# Substitutions in a minibinder against PhnF

The target is the bacterial phosphonate metabolism transcriptional regulator PhnF.

Target sequence: MVYTGLYDFMQLQRQAPDPLYLQIKDGLIAAIRAGDYAPHERLPSERELSEQYAVSRMTVRQALLSLVRDGVIYTRVGKGTFVAAPKIDQQLRTLTGFSQDVQARGGRPSSRVLDARVIGAAPEVAAALRITPQSEVIRLARLRLSDDLPLAVETAYLPFARFPALLTHDFAVESLYAVLEHQYGLALTQAEQVLEAVVADAEEVRLLELTAPAAVMRMQRLTVDSDGEPVEYVLSSYRGDRYKFRFALQAGR

Starting binder sequence: MRIRNVIRIRVNRDDDDDDDDDEEEEQTFVIPLEVDVDDTEEEVLEKLLEEVKKAVDDDDDVDEEVMEQLAEEVPFVVFFIMDWRDEFRYY

In silico complex, binder last:
Amino acid sequence: MVYTGLYDFMQLQRQAPDPLYLQIKDGLIAAIRAGDYAPHERLPSERELSEQYAVSRMTVRQALLSLVRDGVIYTRVGKGTFVAAPKIDQQLRTLTGFSQDVQARGGRPSSRVLDARVIGAAPEVAAALRITPQSEVIRLARLRLSDDLPLAVETAYLPFARFPALLTHDFAVESLYAVLEHQYGLALTQAEQVLEAVVADAEEVRLLELTAPAAVMRMQRLTVDSDGEPVEYVLSSYRGDRYKFRFALQAGR
Amino acid sequence: MRIRNVIRIRVNRDDDDDDDDDEEEEQTFVIPLEVDVDDTEEEVLEKLLEEVKKAVDDDDDVDEEVMEQLAEEVPFVVFFIMDWRDEFRYY
């Protein structure tokens, strides 16, 4: 048996140890990976594949059923067989590279203080911190940046009675959590977060320098100390256009 | 440190693409996810995928379009979770 290169991997090897249906399965996977069929594109029928590979329709059906089981293709009754979209885990490999790449490129984190004052707690804030409404809270609003690109706007609320000297610190350059741990001796043990991607409002578009319409990830976080007492309630908006970064990193590999 | 997340993923679903009705049906998936601040990216991803699978298995109306929308949000959620870890260093 003489092999003539790449073209021959599309043909069956009847003397190979693998059954013919596995060879057909692998050939179709390779064709899909090579882009010969796009996601949701219709595959040739069982009859057409049987003719192309010179095998029984039963052998082709066995290969196709295996591909359906593996999520590579899908069947619609009366309409045929189609290529499935890529699995979730393959899409996520690119994001992992994006996250590490942003940090590895030395995007220097920085903060700009938008507001730092003591106010009376609004009902939502008082409920989250388990304090009486209108009790004094520290409101610390910051813009988080990487190499001067706005990434997030975060508004933190902390009980003033517990942290009365907190605003003597410059949180454009100091870490709030480091101050809480080192200056106030806190052990921050648990946090609860609610995360939701939404369409950005006008303030988020302005602060994050987005092009509307744009998405943001909104977050609410409550952080507690080792006694379970609330320490910090945060409302945040993170820019959502990192999808563009993901596609750019994938293309540049 | 353990972080209990509730992730809300909104998906849109068109009933029969040829309908005259311009309103899309919106569905929200509520995904609980507990992570540790020391979890690796891979560990966070695996935990999130398991919770997404549970949410999908409990819902009778998940089709391919809904699965694609959920799949698109998973990397963004993982990225957000990994990025906030810098709060203990910079923020």

None of these binders has been made or assayed; all structures and binding effects are predictions.

## E87R

Swapping in E87R is predicted to make the design a stronger binder. Glu87, on the binder's second helix, lies near the target's similarly charged Glu154, whereas Arg87 finds no lasting partner. Relief of that repulsion probably explains the gain, although the pose also shifts: binder Phe79 reaches target Tyr243, and binder Asp83 loses its salt bridge to target Arg144. E87R is carried forward.

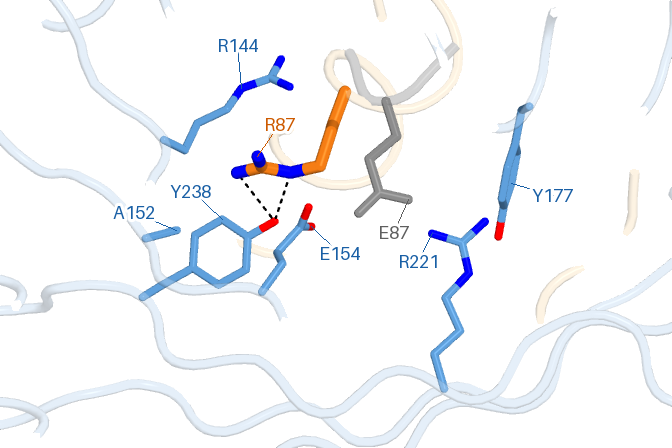
E87R, with the old side chain gray, the new one orange and target residues, including Arg144 and Glu154, blue. In every panel, a dashed line is a polar contact in that particular model; a bond that most other predictions lack is treated as absent in the text.

## R4K

Given R4K, the mutant is expected to bind about as well as the best design so far. In the binder's first strand, Lys4 keeps the backbone hydrogen bonds to target Ala191 and Gln193 and still touches target Glu192, but lacks arginine's salt bridge to it. That bridge therefore seems dispensable. Arg4 stays.

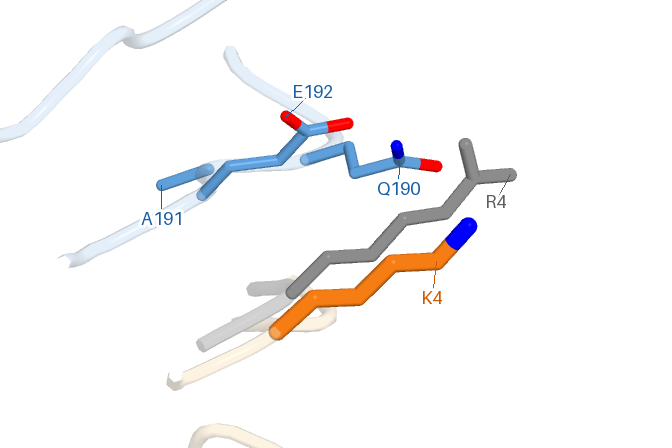
R4K beside target Gln190, Ala191 and Glu192.

## F76L

Here F76L is examined, and predicted binding is essentially unaffected. Phe76, on the binder's second helix, rests against target Ala197, Met217 and Gly240; leucine meets target Tyr243 instead. One hydrophobic contact may compensate for another. The substitution is not kept.

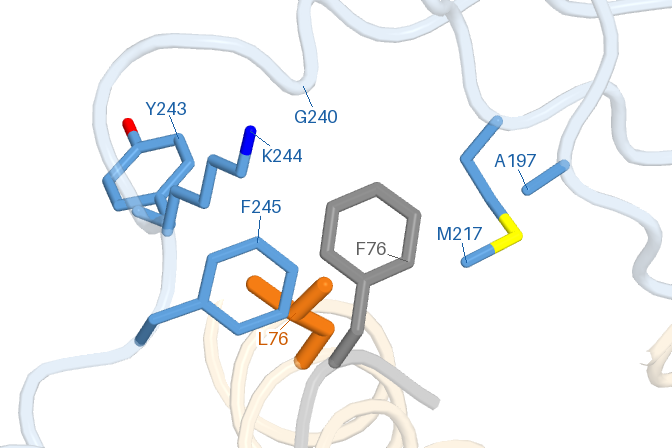
F76L among target Ala197, Met217, Gly240 and Tyr243.

## R2Y

Binding is computed for the R2Y mutant, and the result is a loss relative to the best design so far. Tyr2 preserves the first strand's backbone bonds to target Thr189 and Ala191, and adds a hydrogen bond and packing with target Gln190. However, the pose shifts and binder Met1 leaves target Ala191, which may outweigh the additions. Arg2 stays.

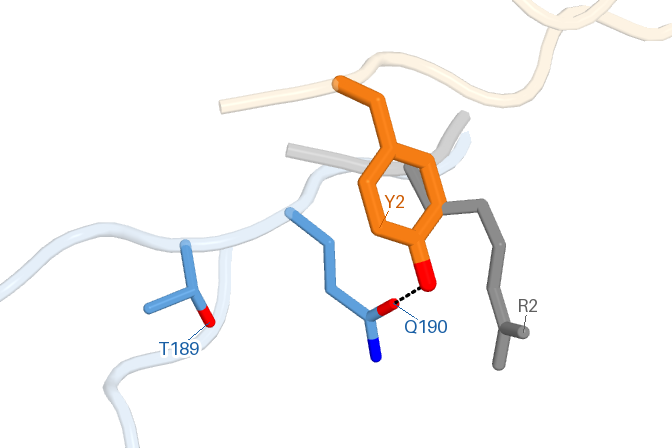
R2Y beside target Thr189 and Gln190.

## N5L

For N5L, the model expects binding to fall sharply. Asn5, in the binder's first strand, hydrogen-bonds to target Gln193 and touches target Leu195. The mutant cannot be placed reliably on the target. Leucine is similar in size but has no polar side-chain group, so the missing hydrogen bond is a plausible cause. Asn5 is retained.

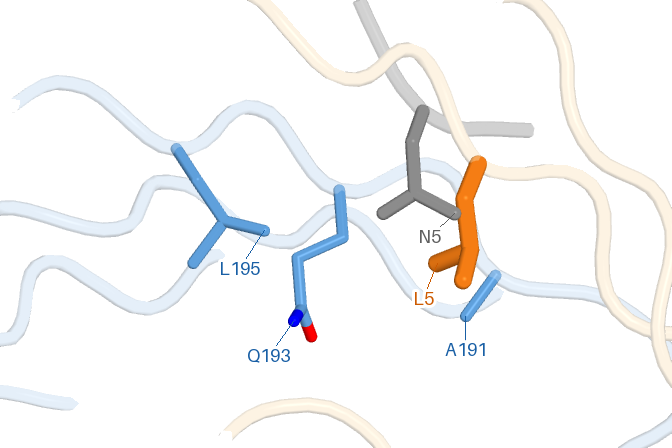
N5L with target Ala191, Gln193 and Leu195.

## P75S

P75S is flagged as probably tighter in predicted binding than the best design so far. Pro75, within the binder's second helix, contacts target Leu95 and Phe245. Serine lies against target Tyr243 instead, and neighboring binder Phe76 gains target Val216. Proline cannot donate a backbone hydrogen bond, so its removal may let the helix settle more comfortably. P75S is carried forward with E87R.

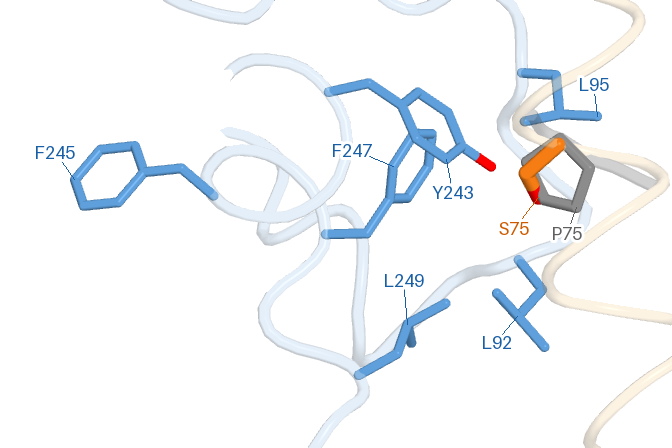
P75S among target Leu95, Tyr243 and Phe245.

## R8Y

Swapping in R8Y is predicted to leave a weaker binder. Arg8, in the binder's first strand, forms a salt bridge with target Glu196. Tyrosine keeps the backbone bond to target Leu195 and lies against target Val194 and Glu196, but offers no positive charge. That may account for the loss, together with binder Ser75 separating from target Tyr243. Arg8 stays.

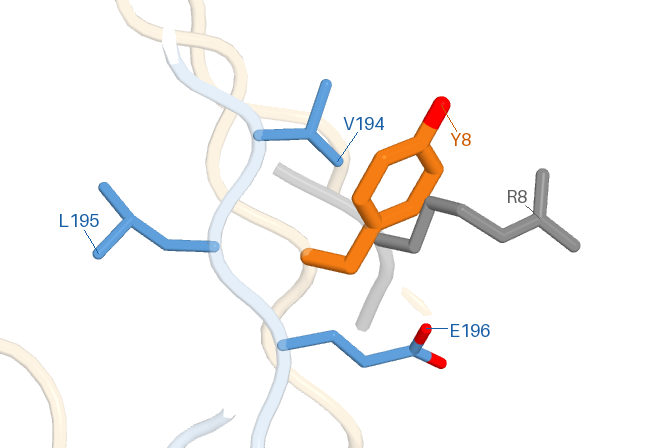
R8Y alongside target Val194, Leu195 and Glu196.

## F88Y

Given F88Y, the mutant is expected to fall short of the best design so far in binding. Phe88, late in the binder's second helix, contacts target Arg144, Leu145 and Leu151, and its backbone hydrogen-bonds to that arginine. Tyr88 exchanges all of these for target Tyr177. The added hydroxyl may be hard to accommodate in the original, partly nonpolar site. Phe88 is retained.

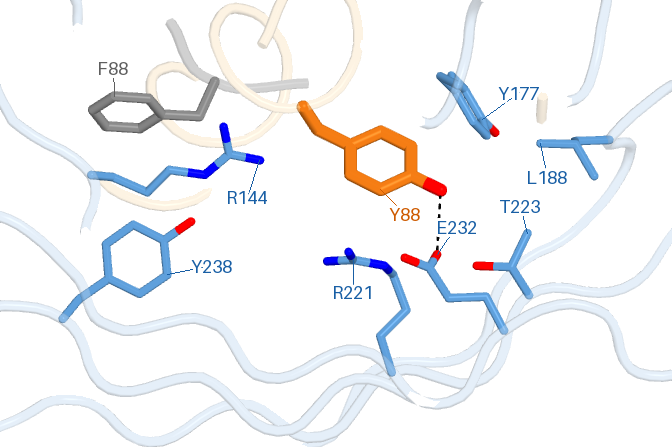
F88Y with target Arg144, Tyr177, Leu188 and Arg221.

## R8A, R10N, E72N and F80Q

Here R8A, R10N, E72N and F80Q are examined together, and predicted binding is greatly diminished. Beforehand, binder Arg8 and Arg10 both form salt bridges with target Glu196. On the binder's second helix, Glu72 has no stable partner, while Phe80 sits against target Leu195, Met217, Met219 and Tyr238.

No dependable pose emerges for the mutant. Removing the positive charges and placing an amide on a hydrophobic patch could both hurt, but their effects cannot be separated. None of the substitutions is kept.

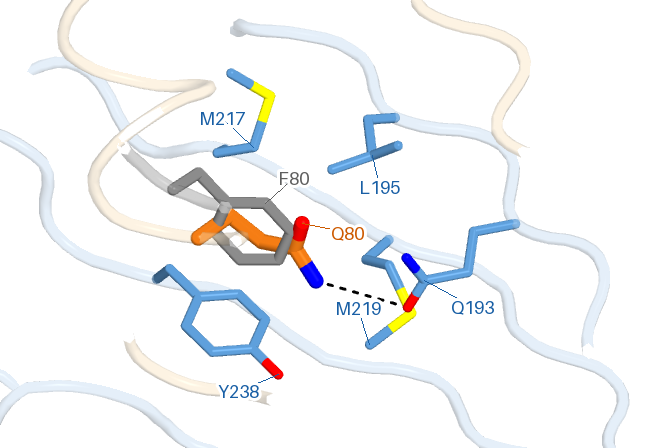
F80Q among target Leu195, Met217, Met219 and Tyr238.

## V6L

Binding is computed for the V6L mutant, and the result is near parity with the best design so far. Both residues join the binder's first strand to target Gln193 and Leu195 through backbone hydrogen bonds, which may be why the larger side chain matters little. New contacts elsewhere, including binder Val74 with target Thr96, bring no evident benefit. Val6 stays.

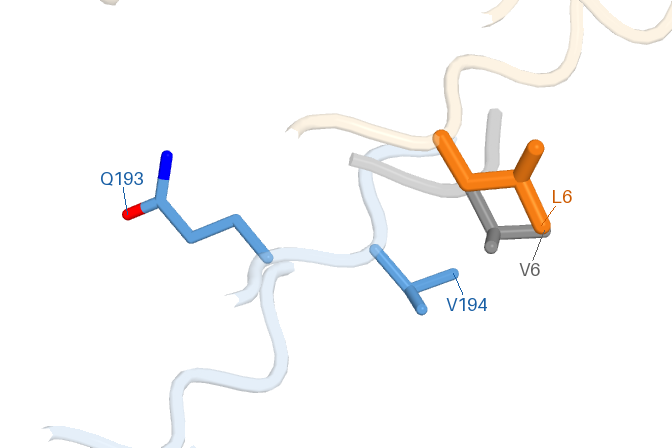
V6L beside target Gln193 and Val194.

## R4K, V35T, F80V and W84F

For R4K, V35T, F80V and W84F combined, the model expects binding to rise. Binder Lys4 keeps its backbone pairing but gives up arginine's contacts with target Gln190 and Glu192. Position 35, in the binder's second strand, has no persistent target contact before or after. On the second helix, Val80 retains target Leu195, Met217 and Tyr238 but not Met219, and Phe84 meets target Tyr177 and Arg221 as tryptophan does.

The pose shifts, restoring the salt bridge from binder Asp83 to target Arg144 and breaking that from binder Arg8 to target Glu196. Smaller hydrophobic side chains may let the helix seat better. R4K alone is roughly neutral on an earlier design, and no single substitution can be credited here. All four are carried forward.

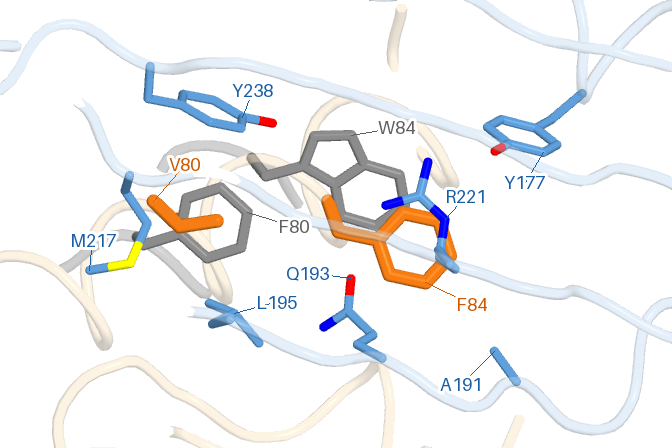
F80V and W84F with target Tyr177, Leu195, Met217, Arg221 and Tyr238.

## M1T

M1T is flagged as probably looser in predicted binding than the best design so far. At the binder's amino terminus, Met1 touches target Leu188, Thr189, Gln190 and Thr223. Threonine hydrogen-bonds to the backbone of target Leu188 but no longer packs against it or Thr223, and the pose shifts. The shorter, polar side chain likely fills this site less well. Met1 stays.

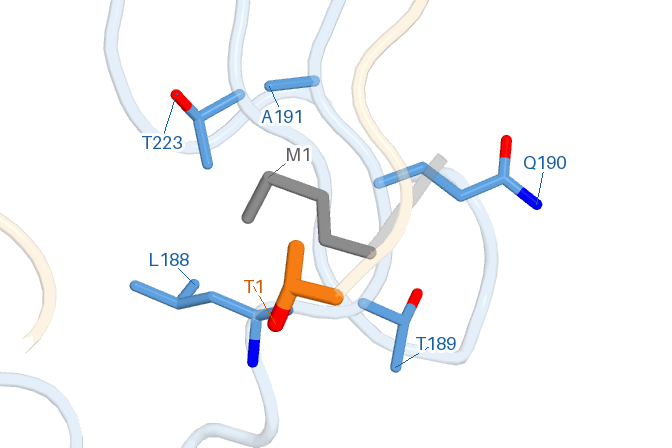
M1T among target Leu188, Thr189, Gln190 and Thr223.

## K53Q

Swapping in K53Q is predicted to leave an about equally good binder. Lys53, on the binder's first helix, does not consistently reach the target, whereas glutamine touches target Ile88. As the pose shifts, binder Leu45 loses target Leu95, so the two changes may cancel. The substitution is not kept.

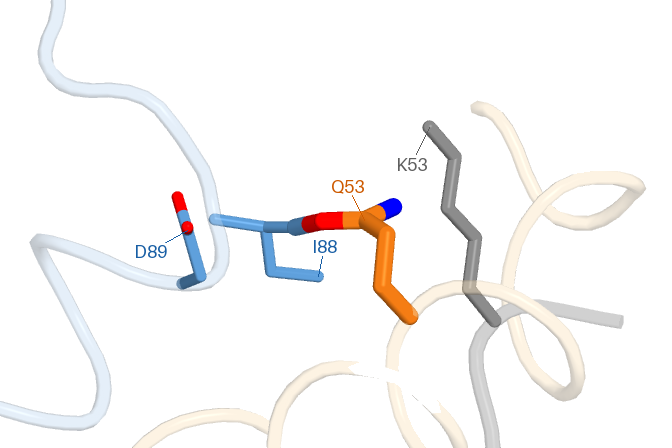
K53Q near target Ile88 and Asp89.

## R8P, L49Q, R87K and F88Y

Given R8P, L49Q, R87K and F88Y, the mutant is expected to fall far short of the best design so far in binding. In that design, binder Arg8 pairs with the backbone of target Leu195, and Leu49 on the binder's first helix touches target Ile88. Binder Arg87 now forms a salt bridge with target Glu154, despite lying near target Arg142 and Arg144, and binder Phe88 contacts target Tyr177 and Leu188.

The mutant has no trustworthy placement. Proline may disrupt strand pairing, glutamine may spoil a hydrophobic contact, and F88Y is already unfavorable alone, but their shares are unknown. None is kept.

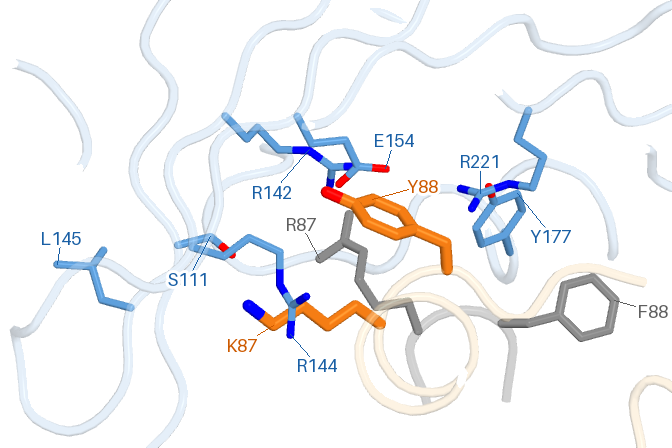
R87K and F88Y laid onto the earlier design's pose, with target Arg142, Arg144, Glu154 and Tyr177.

## E72V

Here E72V is examined, and predicted binding is largely unchanged. Glu72, on the binder's second helix, only grazes target Lys244 and Phe247, and valine makes no lasting contact, suggesting a peripheral position. The shifted pose adds salt bridges from binder Glu41 and Glu46 to target Arg105 and Arg93, respectively, but separates binder Leu45 from target Leu95. Glu72 stays.

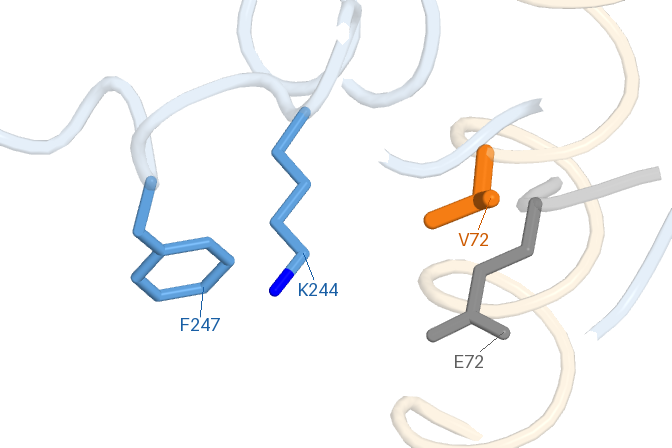
E72V near target Lys244 and Phe247.

## The design with R4K, V35T, P75S, F80V, W84F and E87R

The best design overall carries these six substitutions. It is predicted to bind far better than the starting design, with a confidently modelled interface.

Final binder sequence: MRIKNVIRIRVNRDDDDDDDDDEEEEQTFVIPLETDVDDTEEEVLEKLLEEVKKAVDDDDDVDEEVMEQLAEEVSFVVFVIMDFRDRFRYY

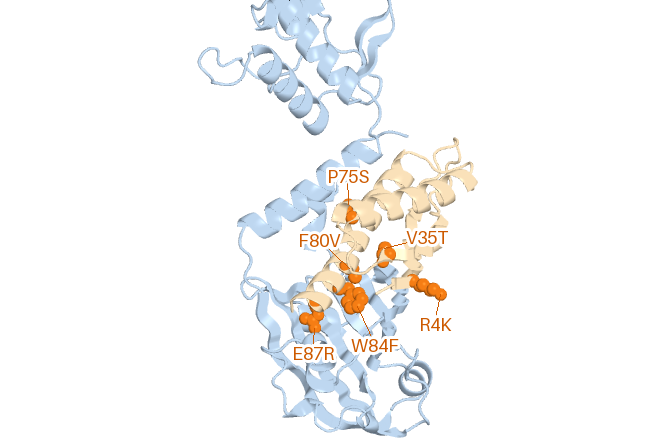
The final complex, with the target pale blue, the binder pale orange and side chains that differ from the start as orange spheres.

## What the predictions favor against PhnF

The predictions favor a binder strand whose positions 2, 4, 6 and 8 pair through the backbone with target Thr189 to Leu195. Positions 4 and 6 tolerate conservative changes. Elsewhere along this stretch, the preferences are a long hydrophobic Met1, a hydrogen-bonding Asn5 and arginine over tyrosine at 2 and 8, with binder Arg8 and Arg10 facing target Glu196.

On the binder's second helix, they favor hydrophobic side chains at 76, 79, 80, 84 and 88, covering target Tyr177, Leu195, Met217, Tyr238 and Tyr243. Bulk is not essential throughout, since Val80 and Phe84 serve in combination. Serine is preferred to proline at 75, and arginine to glutamate at 87. On the first helix, Leu45 and Leu49 cover target Ile88, Leu92 and Leu95.

The predictions argue against an acidic side chain near target Glu154 and, in the binder, against threonine at 1, leucine at 5 and tyrosine at 2, 8 or 88. Proline in the pairing strand and glutamine at 49 or 80 are also suspect, although they appear only alongside other substitutions.